Nanobody substitutions against a Skermania cupredoxin domain

A loop tyrosine, with a histidine directly beside it, marks the site considered here on the cupredoxin domain-containing protein of Skermania sp. ID1734. The binder is a 113-residue nanobody (VHH). However plausible they seem, all structures and binding effects described here are computed, not measured.

Target sequence: MSASHANSGVSAGPEIVISSYTFSQPATVQAGRTLTVVNQDQVAHTVTADSGNAFNVVVGPGQEDTFTAPARPGRYPFHCTYHSRMHGELIVS

Starting nanobody: QVQLQESGGGLVQPGGSLRLSCAASGTGASLDFAGWYRQAPGKERELVASIDPLDITDYAESVEGRFTISRDNVKNTLYLQMNSLKPEDTAMYYCRDFISDSWGQGTQVTVSS

The predicted pose of the binder on its target:
């Protein structure tokens, strides 16, 4: 099972789910679209672009928050600033 | 307001060891969610190690197996034990409290052969 895409979220838009110190793989999003970050862990995490100021959101334990996808299409790797081995990638179209 | 003070840096030969300390004081000081960063000349500041409120530790790949983060909640002090030091570890090391988003002034570590 390669490239499996579980798009089972119930919210109205694209989301990144954080659980067990791991980011879900978000679906490809359109430039400028709002994403929701849902933090299911009992500690805070961030979704922070690896380079530049493309995005940076802090999401507390059990909370959710949003950020805006970059305006330019491309690949945007990201991480948690508190747990450096937590990585993900946002693909913007 | 949380104040952080690092100590324990210095000059050491490759293969040597240092133990950094970060003492927290002020209202709300706990270091329950805190980490060590470093910045080498001409490079961006990078996370080296962290410890979260559930005692989960995290390490940059370049230091895993050589560095150990720990804390003493009685003394409100965060530690970084650095073993098997390499010249590439030369940097200013900073303590950060993630809850207050406070930084220390840094302590210099220099590893030279």
């Amino acid at each position: 099972m390669s490239a499996s895409h579980a798009n089972s979220g119930v919210s109205a838009g694209p989301e990144i789910v954080i659980s067990s110190y791991t980011f879900s793989q978000p679906a490809t999003v359109q430039a400028g679209r709002t994403l929701t970050v849902v933090n299911q862990d009992q500690v805070a995490h961030t979704v922070t672009a690896d380079s530049g100021n493309a995005f940076n959101v802090v999401v507390g334990p059990g909370q959710e928050d949003t950020f805006t996808a970059p305006a330019r299409p491309g690949r945007y790797p990201f991480h948690c600033t508190y747990h450096s081995r937590m990585h993900g990638e946002l693909i913007v179209s | 307001q949380v104040q952080l003070q690092e100590s324990g840096g210095g000059l050491v030969q490759p293969g040597g060891s240092l133990r950094l300390s970060c003492a927290a004081s002020g209202t709300g000081a706990s270091l329950d969610f805190a980490g060590w960063y470093r910045q080498a000349p001409g490079k961006e500041r990078e996370l080296v190690a962290s410890i979260d409120p559930l005692d989960i530790t995290d390490y940059a790949e370049s230091v895993e197996g050589r560095f150990t983060i720990s804390r003493d909640n009685v003394k409100n002090t965060l530690y970084l034990q650095m073993n098997s030091l390499k010249p590439e570890d030369t940097a200013m090391y900073y303590c950060r409290d993630f809850i207050s988003d406070s930084w220390g002034q840094g302590t210099q570590v220099t590893v030279s052969s």

Numbering is sequential along each chain and follows no antibody scheme. The site comprises target Tyr82 and His83, their neighbours Thr81, Ser84 and Arg85, and Tyr21, Val43 and Ala44 from other loops. Each candidate is made by substitution in the incumbent, the best nanobody so far.

Candidate 1. The D58Y variant is built from the starting design and is predicted to be much the weaker binder. Asp58 in CDR2 rests against target His83, hydrogen-bonds to the backbone and side chain of Ser84, and forms a salt bridge with Arg85. The variant has no reliable pose, plausibly because a bulky, neutral ring cannot reproduce this compact polar network.

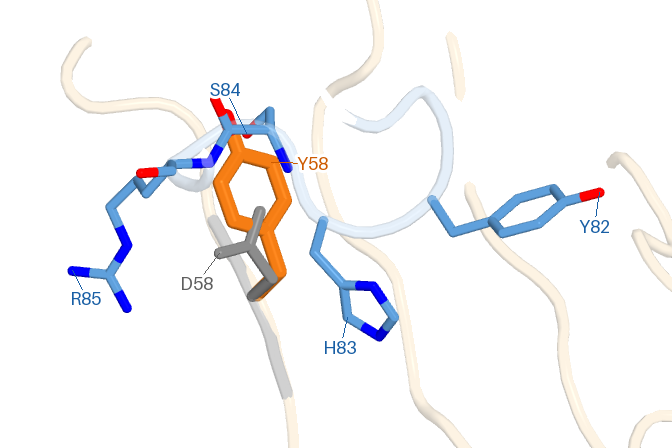
D58Y laid onto the earlier pose, with the old side chain gray, the new one orange, and target Tyr82, His83, Ser84 and Arg85 blue. Dashes in these pictures mark polar contacts in a single prediction; only those that persist from model to model count as bonds in the text.

Candidate 2. The F33S and F98L mutant looks like a step backward in the prediction. Phe33 in CDR1 lies against target Ala44, Tyr82 and His83, while Phe98 in CDR3 also meets Tyr82. The mutant cannot be placed with confidence. Lost aromatic packing is a likely cost, though the two substitutions cannot be judged separately.

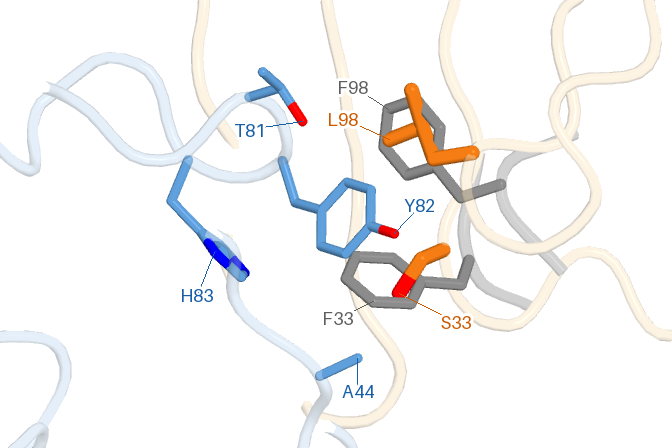
F33S and F98L beside target Ala44, Thr81, Tyr82 and His83.

Candidate 3. With S50M and D52W, the modelled interaction is greatly weakened. In CDR2, Ser50 hydrogen-bonds to the backbone of target Tyr82, and Asp52 hydrogen-bonds to target Tyr21 and His83 while touching Val43. No convincing pose emerges. Both replacements are larger and greasier, so crowding and lost hydrogen bonds may each contribute.

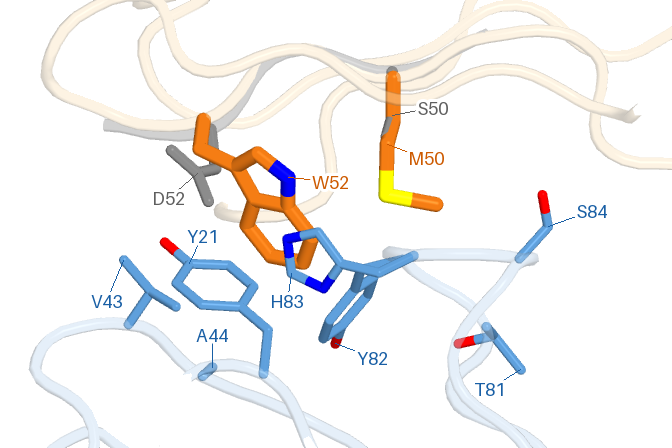
S50M and D52W on the earlier pose, near target Tyr21, Val43, Tyr82 and His83.

Candidate 4. The variant carrying D52V and R96Y is predicted to be the weaker binder. Valine lacks the carboxylate that binder Asp52 offers to target Tyr21 and His83, whereas Arg96 in CDR3 only grazes target Thr81 to begin with. Position 52 is thus a natural suspect, but the change is paired and its pose uncertain.

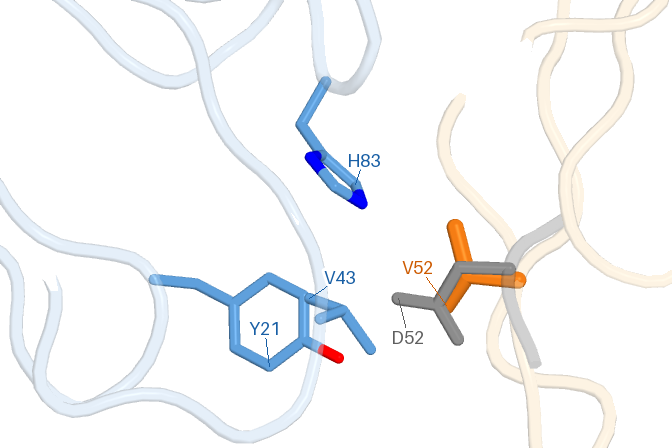
D52V on the earlier pose, near target Tyr21, Val43 and His83.

Candidate 5. The I56V mutant looks like an improvement in the model and becomes the incumbent. This CDR2 side chain, now a carbon smaller, still leans on target Tyr21. Binder Asp58 gains packing against target Ser84 as framework Leu47 loses it, and framework Glu64 loses its salt bridge to target Arg85. These shifts do not clearly explain the gain.

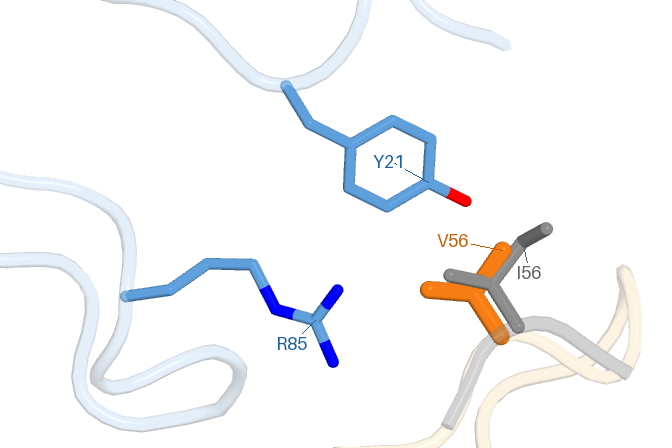
I56V with target Tyr21 and Arg85.

Candidate 6. With F33L and Y59T, the computed interaction is strengthened, and both substitutions are carried forward. Binder Leu33 keeps the contact with target Tyr82 but gives up Ala44 and His83. In CDR2, Tyr59 only brushes target Ser84, whereas Thr59 hydrogen-bonds through its own backbone to target Arg85. This comparison alone cannot say which substitution helps.

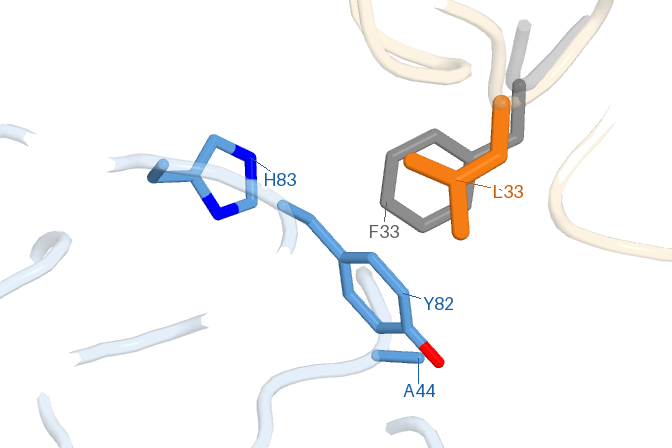
F33L with target Ala44, Tyr82 and His83.

Candidate 7. Built from the new incumbent, the D52L variant is expected to bind more weakly. Binder Leu52 settles against target Tyr82, and the aspartate's hydrogen bonds to Tyr21 and His83 disappear. Binder Pro53 and Leu54 leave target Val43, and binder Val56 leaves Tyr21. New packing by binder Leu47 on target Ser84 and binder Phe98 on target Thr81 apparently cannot make up for the lost polar anchor.

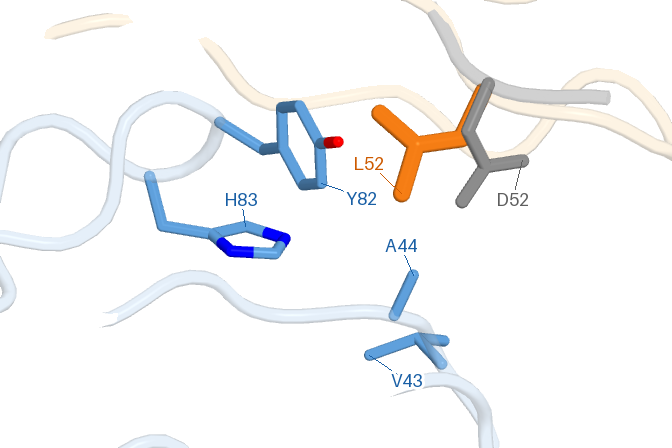
D52L, with the old binder laid onto the new pose, near target Val43, Ala44, Tyr82 and His83.

Candidate 8. The D58H mutant looks like a large step backward in predicted binding. In the incumbent, Asp58 fits against target His83, Ser84 and Arg85, hydrogen-bonding to the last two and pairing with the arginine's charge. Histidine yields no dependable pose, which suggests that polarity is not enough without aspartate's size or charge.

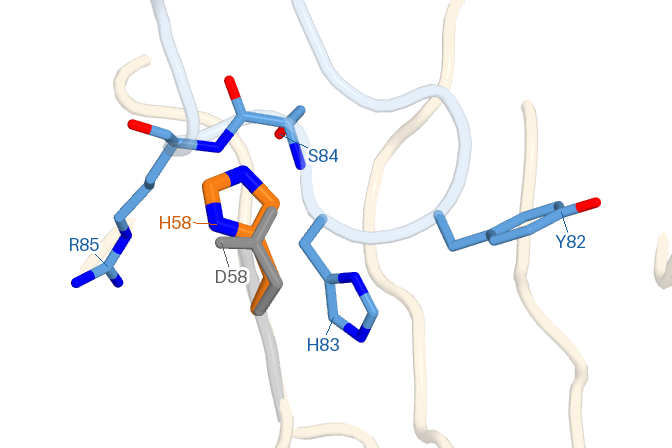
D58H on the earlier pose, near target Tyr82, His83, Ser84 and Arg85.

Candidate 9. In the D52H and D58F variant, the predicted interaction is sharply weakened. The binder loses both the carboxylate facing target Tyr21 and His83 and the one facing Ser84 and Arg85, and its placement becomes uncertain. This agrees with the single substitutions at these positions, though it does not apportion the loss.

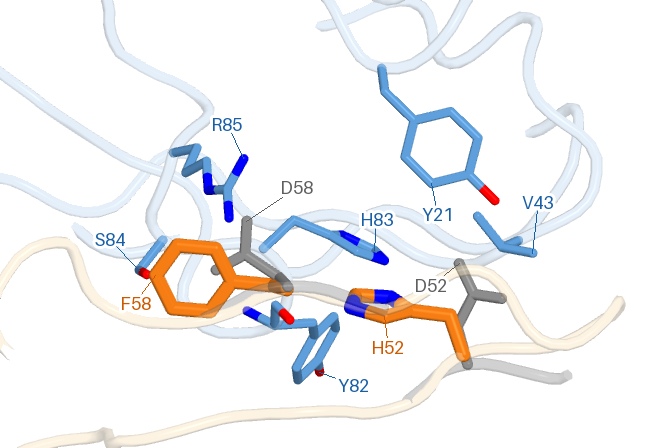
D52H and D58F on the earlier pose, near target Tyr21, His83, Ser84 and Arg85.

Candidate 10. The variant with L33I and F98A is computed to be a far weaker binder than the incumbent. Binder Leu33 and Phe98 both press against target Tyr82, and no trustworthy pose remains after their replacement. Alanine probably leaves that tyrosine poorly covered, although isoleucine's different branching may also matter.

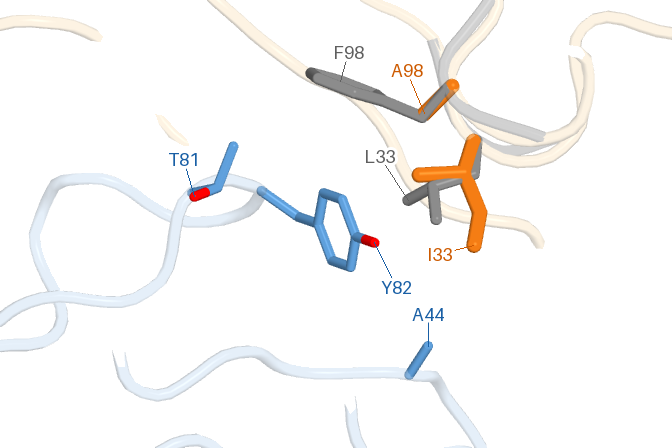
L33I and F98A on the earlier pose, near target Ala44, Thr81 and Tyr82.

Candidate 11. The T59Y mutant looks like a wash in the prediction, so the incumbent keeps Thr59. Restoring tyrosine reduces the backbone hydrogen bond with target Arg85 to a glancing contact. That bond therefore seems to add little, which points to F33L as the likelier source of the gain in candidate 6.

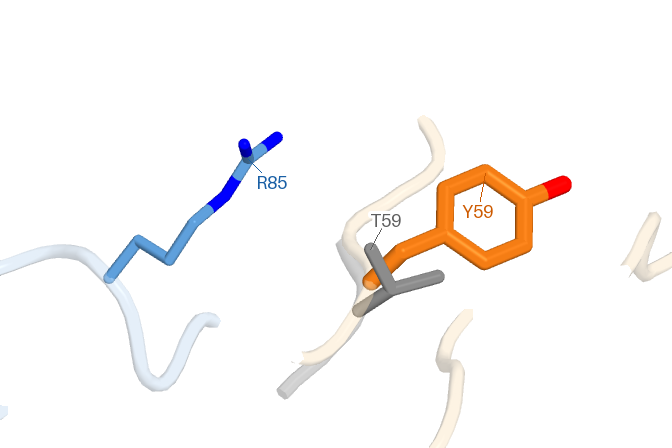
T59Y with target Arg85.

Candidate 12. With L33F and D52E, the modelled interaction is strengthened, and this variant becomes the incumbent. Binder Phe33 reaches target Val43 and His83 as well as Tyr82. Binder Glu52 keeps the hydrogen bonds to target Tyr21 and His83 and adds packing against Val43. In the framework, Tyr37 gains a hydrogen bond to the backbone of target Thr81, and Leu47 meets target Tyr82 and His83. Meanwhile binder Pro53 and Leu54 release Val43, and binder Val56 releases Tyr21. The longer acid may let the nanobody settle differently while keeping its polar partners, but D52E is not tested alone.

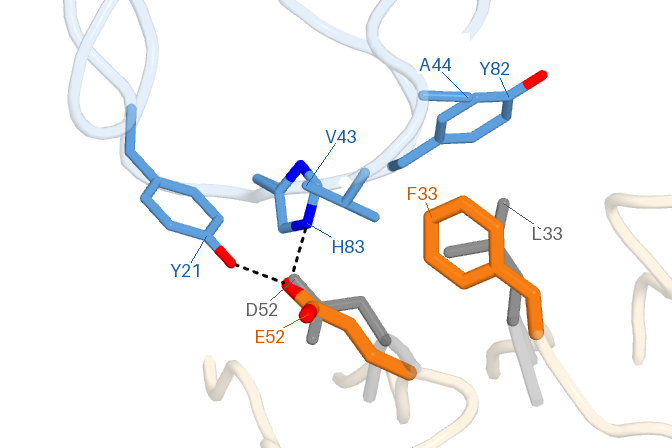
L33F and D52E among target Tyr21, Val43, Ala44, Tyr82 and His83.

Candidate 13. The R96A and F98W variant is predicted to bind much more weakly. In this incumbent, Arg96 hydrogen-bonds to target Thr81 and Phe98 sits against target Tyr82. Alanine cannot make that bond, and tryptophan may be too large for the space. Without a credible pose, either explanation remains open.

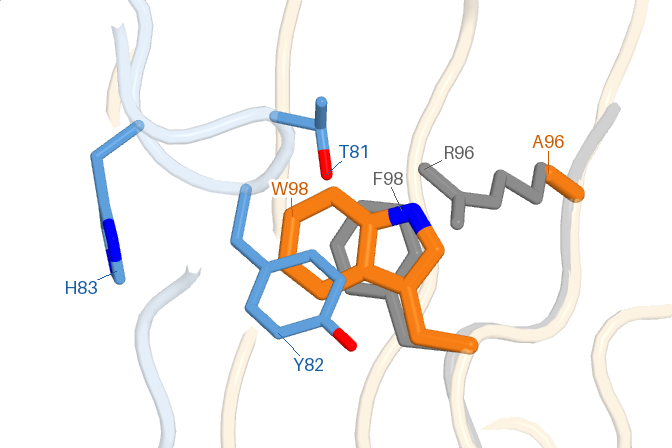
R96A and F98W on the earlier pose, near target Thr81, Tyr82 and His83.

Candidate 14. The E52K and D58N mutant looks like a major setback in the model. The nanobody adopts a different pose, in which Lys52 lacks the glutamate's bonds to target Tyr21 and His83 and merely skims the target's Val58. Binder Asn58 has no stable partner, whereas Asp58 holds target His83 and Ser84. Reversing one charge and neutralising the other probably undoes the polar anchoring.

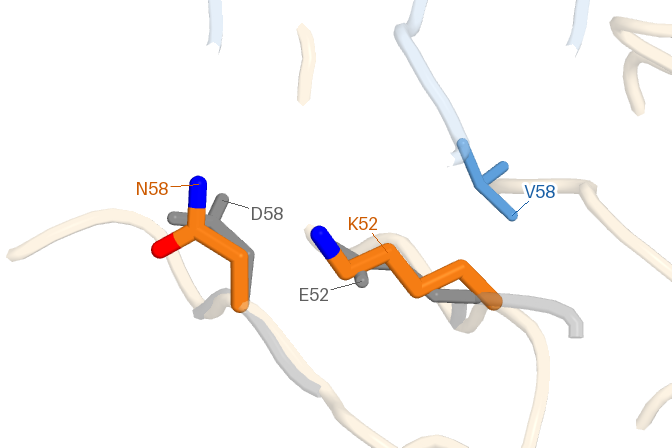
E52K and D58N, with the old binder laid onto the new pose, and target Val58.

Candidate 15. With S50G and R96Y, the computed interaction is greatly weakened. The pose changes, and the hydrogen bonds from binder Ser50 to the target's Tyr82 backbone and from binder Arg96 to target Thr81 are lost. Gly50 makes no lasting contact, and Tyr96 scarcely reaches target Gln42. Either lost bond may help to orient the incumbent.

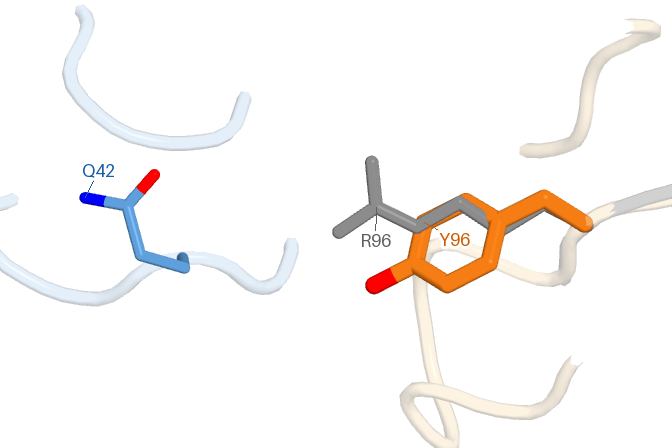
R96Y, with the old binder laid onto the new pose, and target Gln42.

Candidate 16. The variant with D58T and R96Y is predicted to be by far the weaker binder. In its altered pose, binder Thr58 keeps none of the aspartate's hold on target His83 and Ser84. Binder Tyr96 trades the arginine's bond to target Thr81 for faint contact with Gln42 and Val43. The loss fits the earlier sensitivity of position 58, though R96Y may share responsibility.

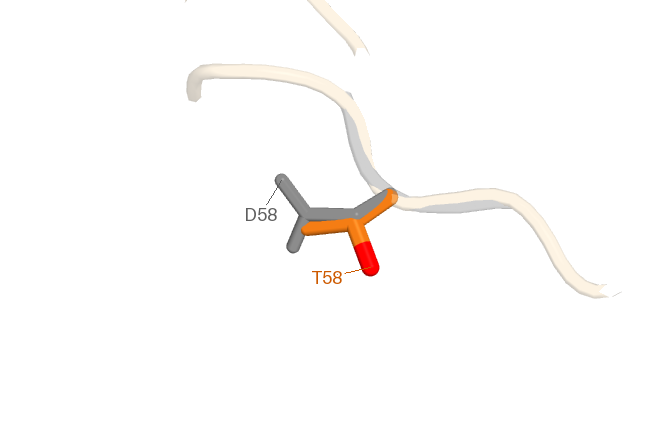
D58T, with the old binder laid onto the new pose and no target residue close enough to draw.

The best design overall is candidate 12, which differs from the start by D52E, I56V and Y59T, with position 33 back at phenylalanine. It is predicted to be far better than the starting nanobody, and its interface is modelled with moderate confidence.

Final nanobody: QVQLQESGGGLVQPGGSLRLSCAASGTGASLDFAGWYRQAPGKERELVASIEPLDVTDTAESVEGRFTISRDNVKNTLYLQMNSLKPEDTAMYYCRDFISDSWGQGTQVTVSS

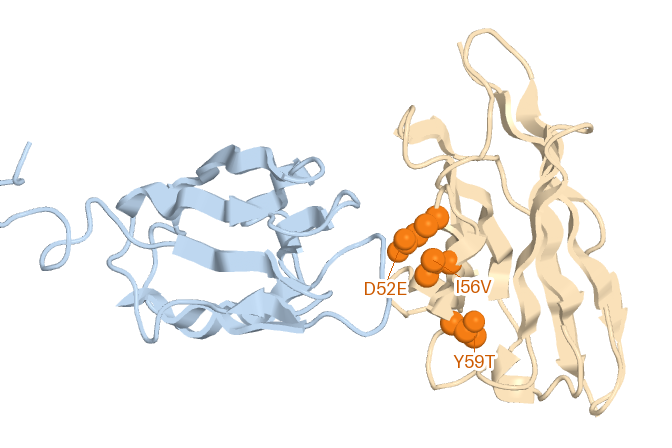
The whole final complex, with the target pale blue, the binder pale orange, and side chains that differ from the start as orange spheres.

Against this target, the predictions favor acidic side chains at binder positions 52 and 58. Position 52 hydrogen-bonds to target Tyr21 and His83, with glutamate alongside Phe33 the best combination tried. Asp58 fits against target His83 and Ser84, and every candidate replacing it fares far worse. Its fit and hydrogen bonds may matter more than its salt bridge, since in the final design it is binder Glu64 that pairs with target Arg85.

Around target Tyr82, the predictions favor hydrophobic cover from binder Phe98, Leu47, and phenylalanine or leucine at position 33. Binder Ser50, Tyr37 and Arg96 add hydrogen bonds to target Thr81 or Tyr82. The case for positions 50, 96 and 98 rests on paired substitutions, and positions 37 and 47 are untested. Valine is preferred to isoleucine at binder position 56, while 59 accepts threonine or tyrosine. The changes to avoid, as modelled, are removing either acid, putting bulky or greasy residues in the polar positions, and departing from phenylalanine at 98.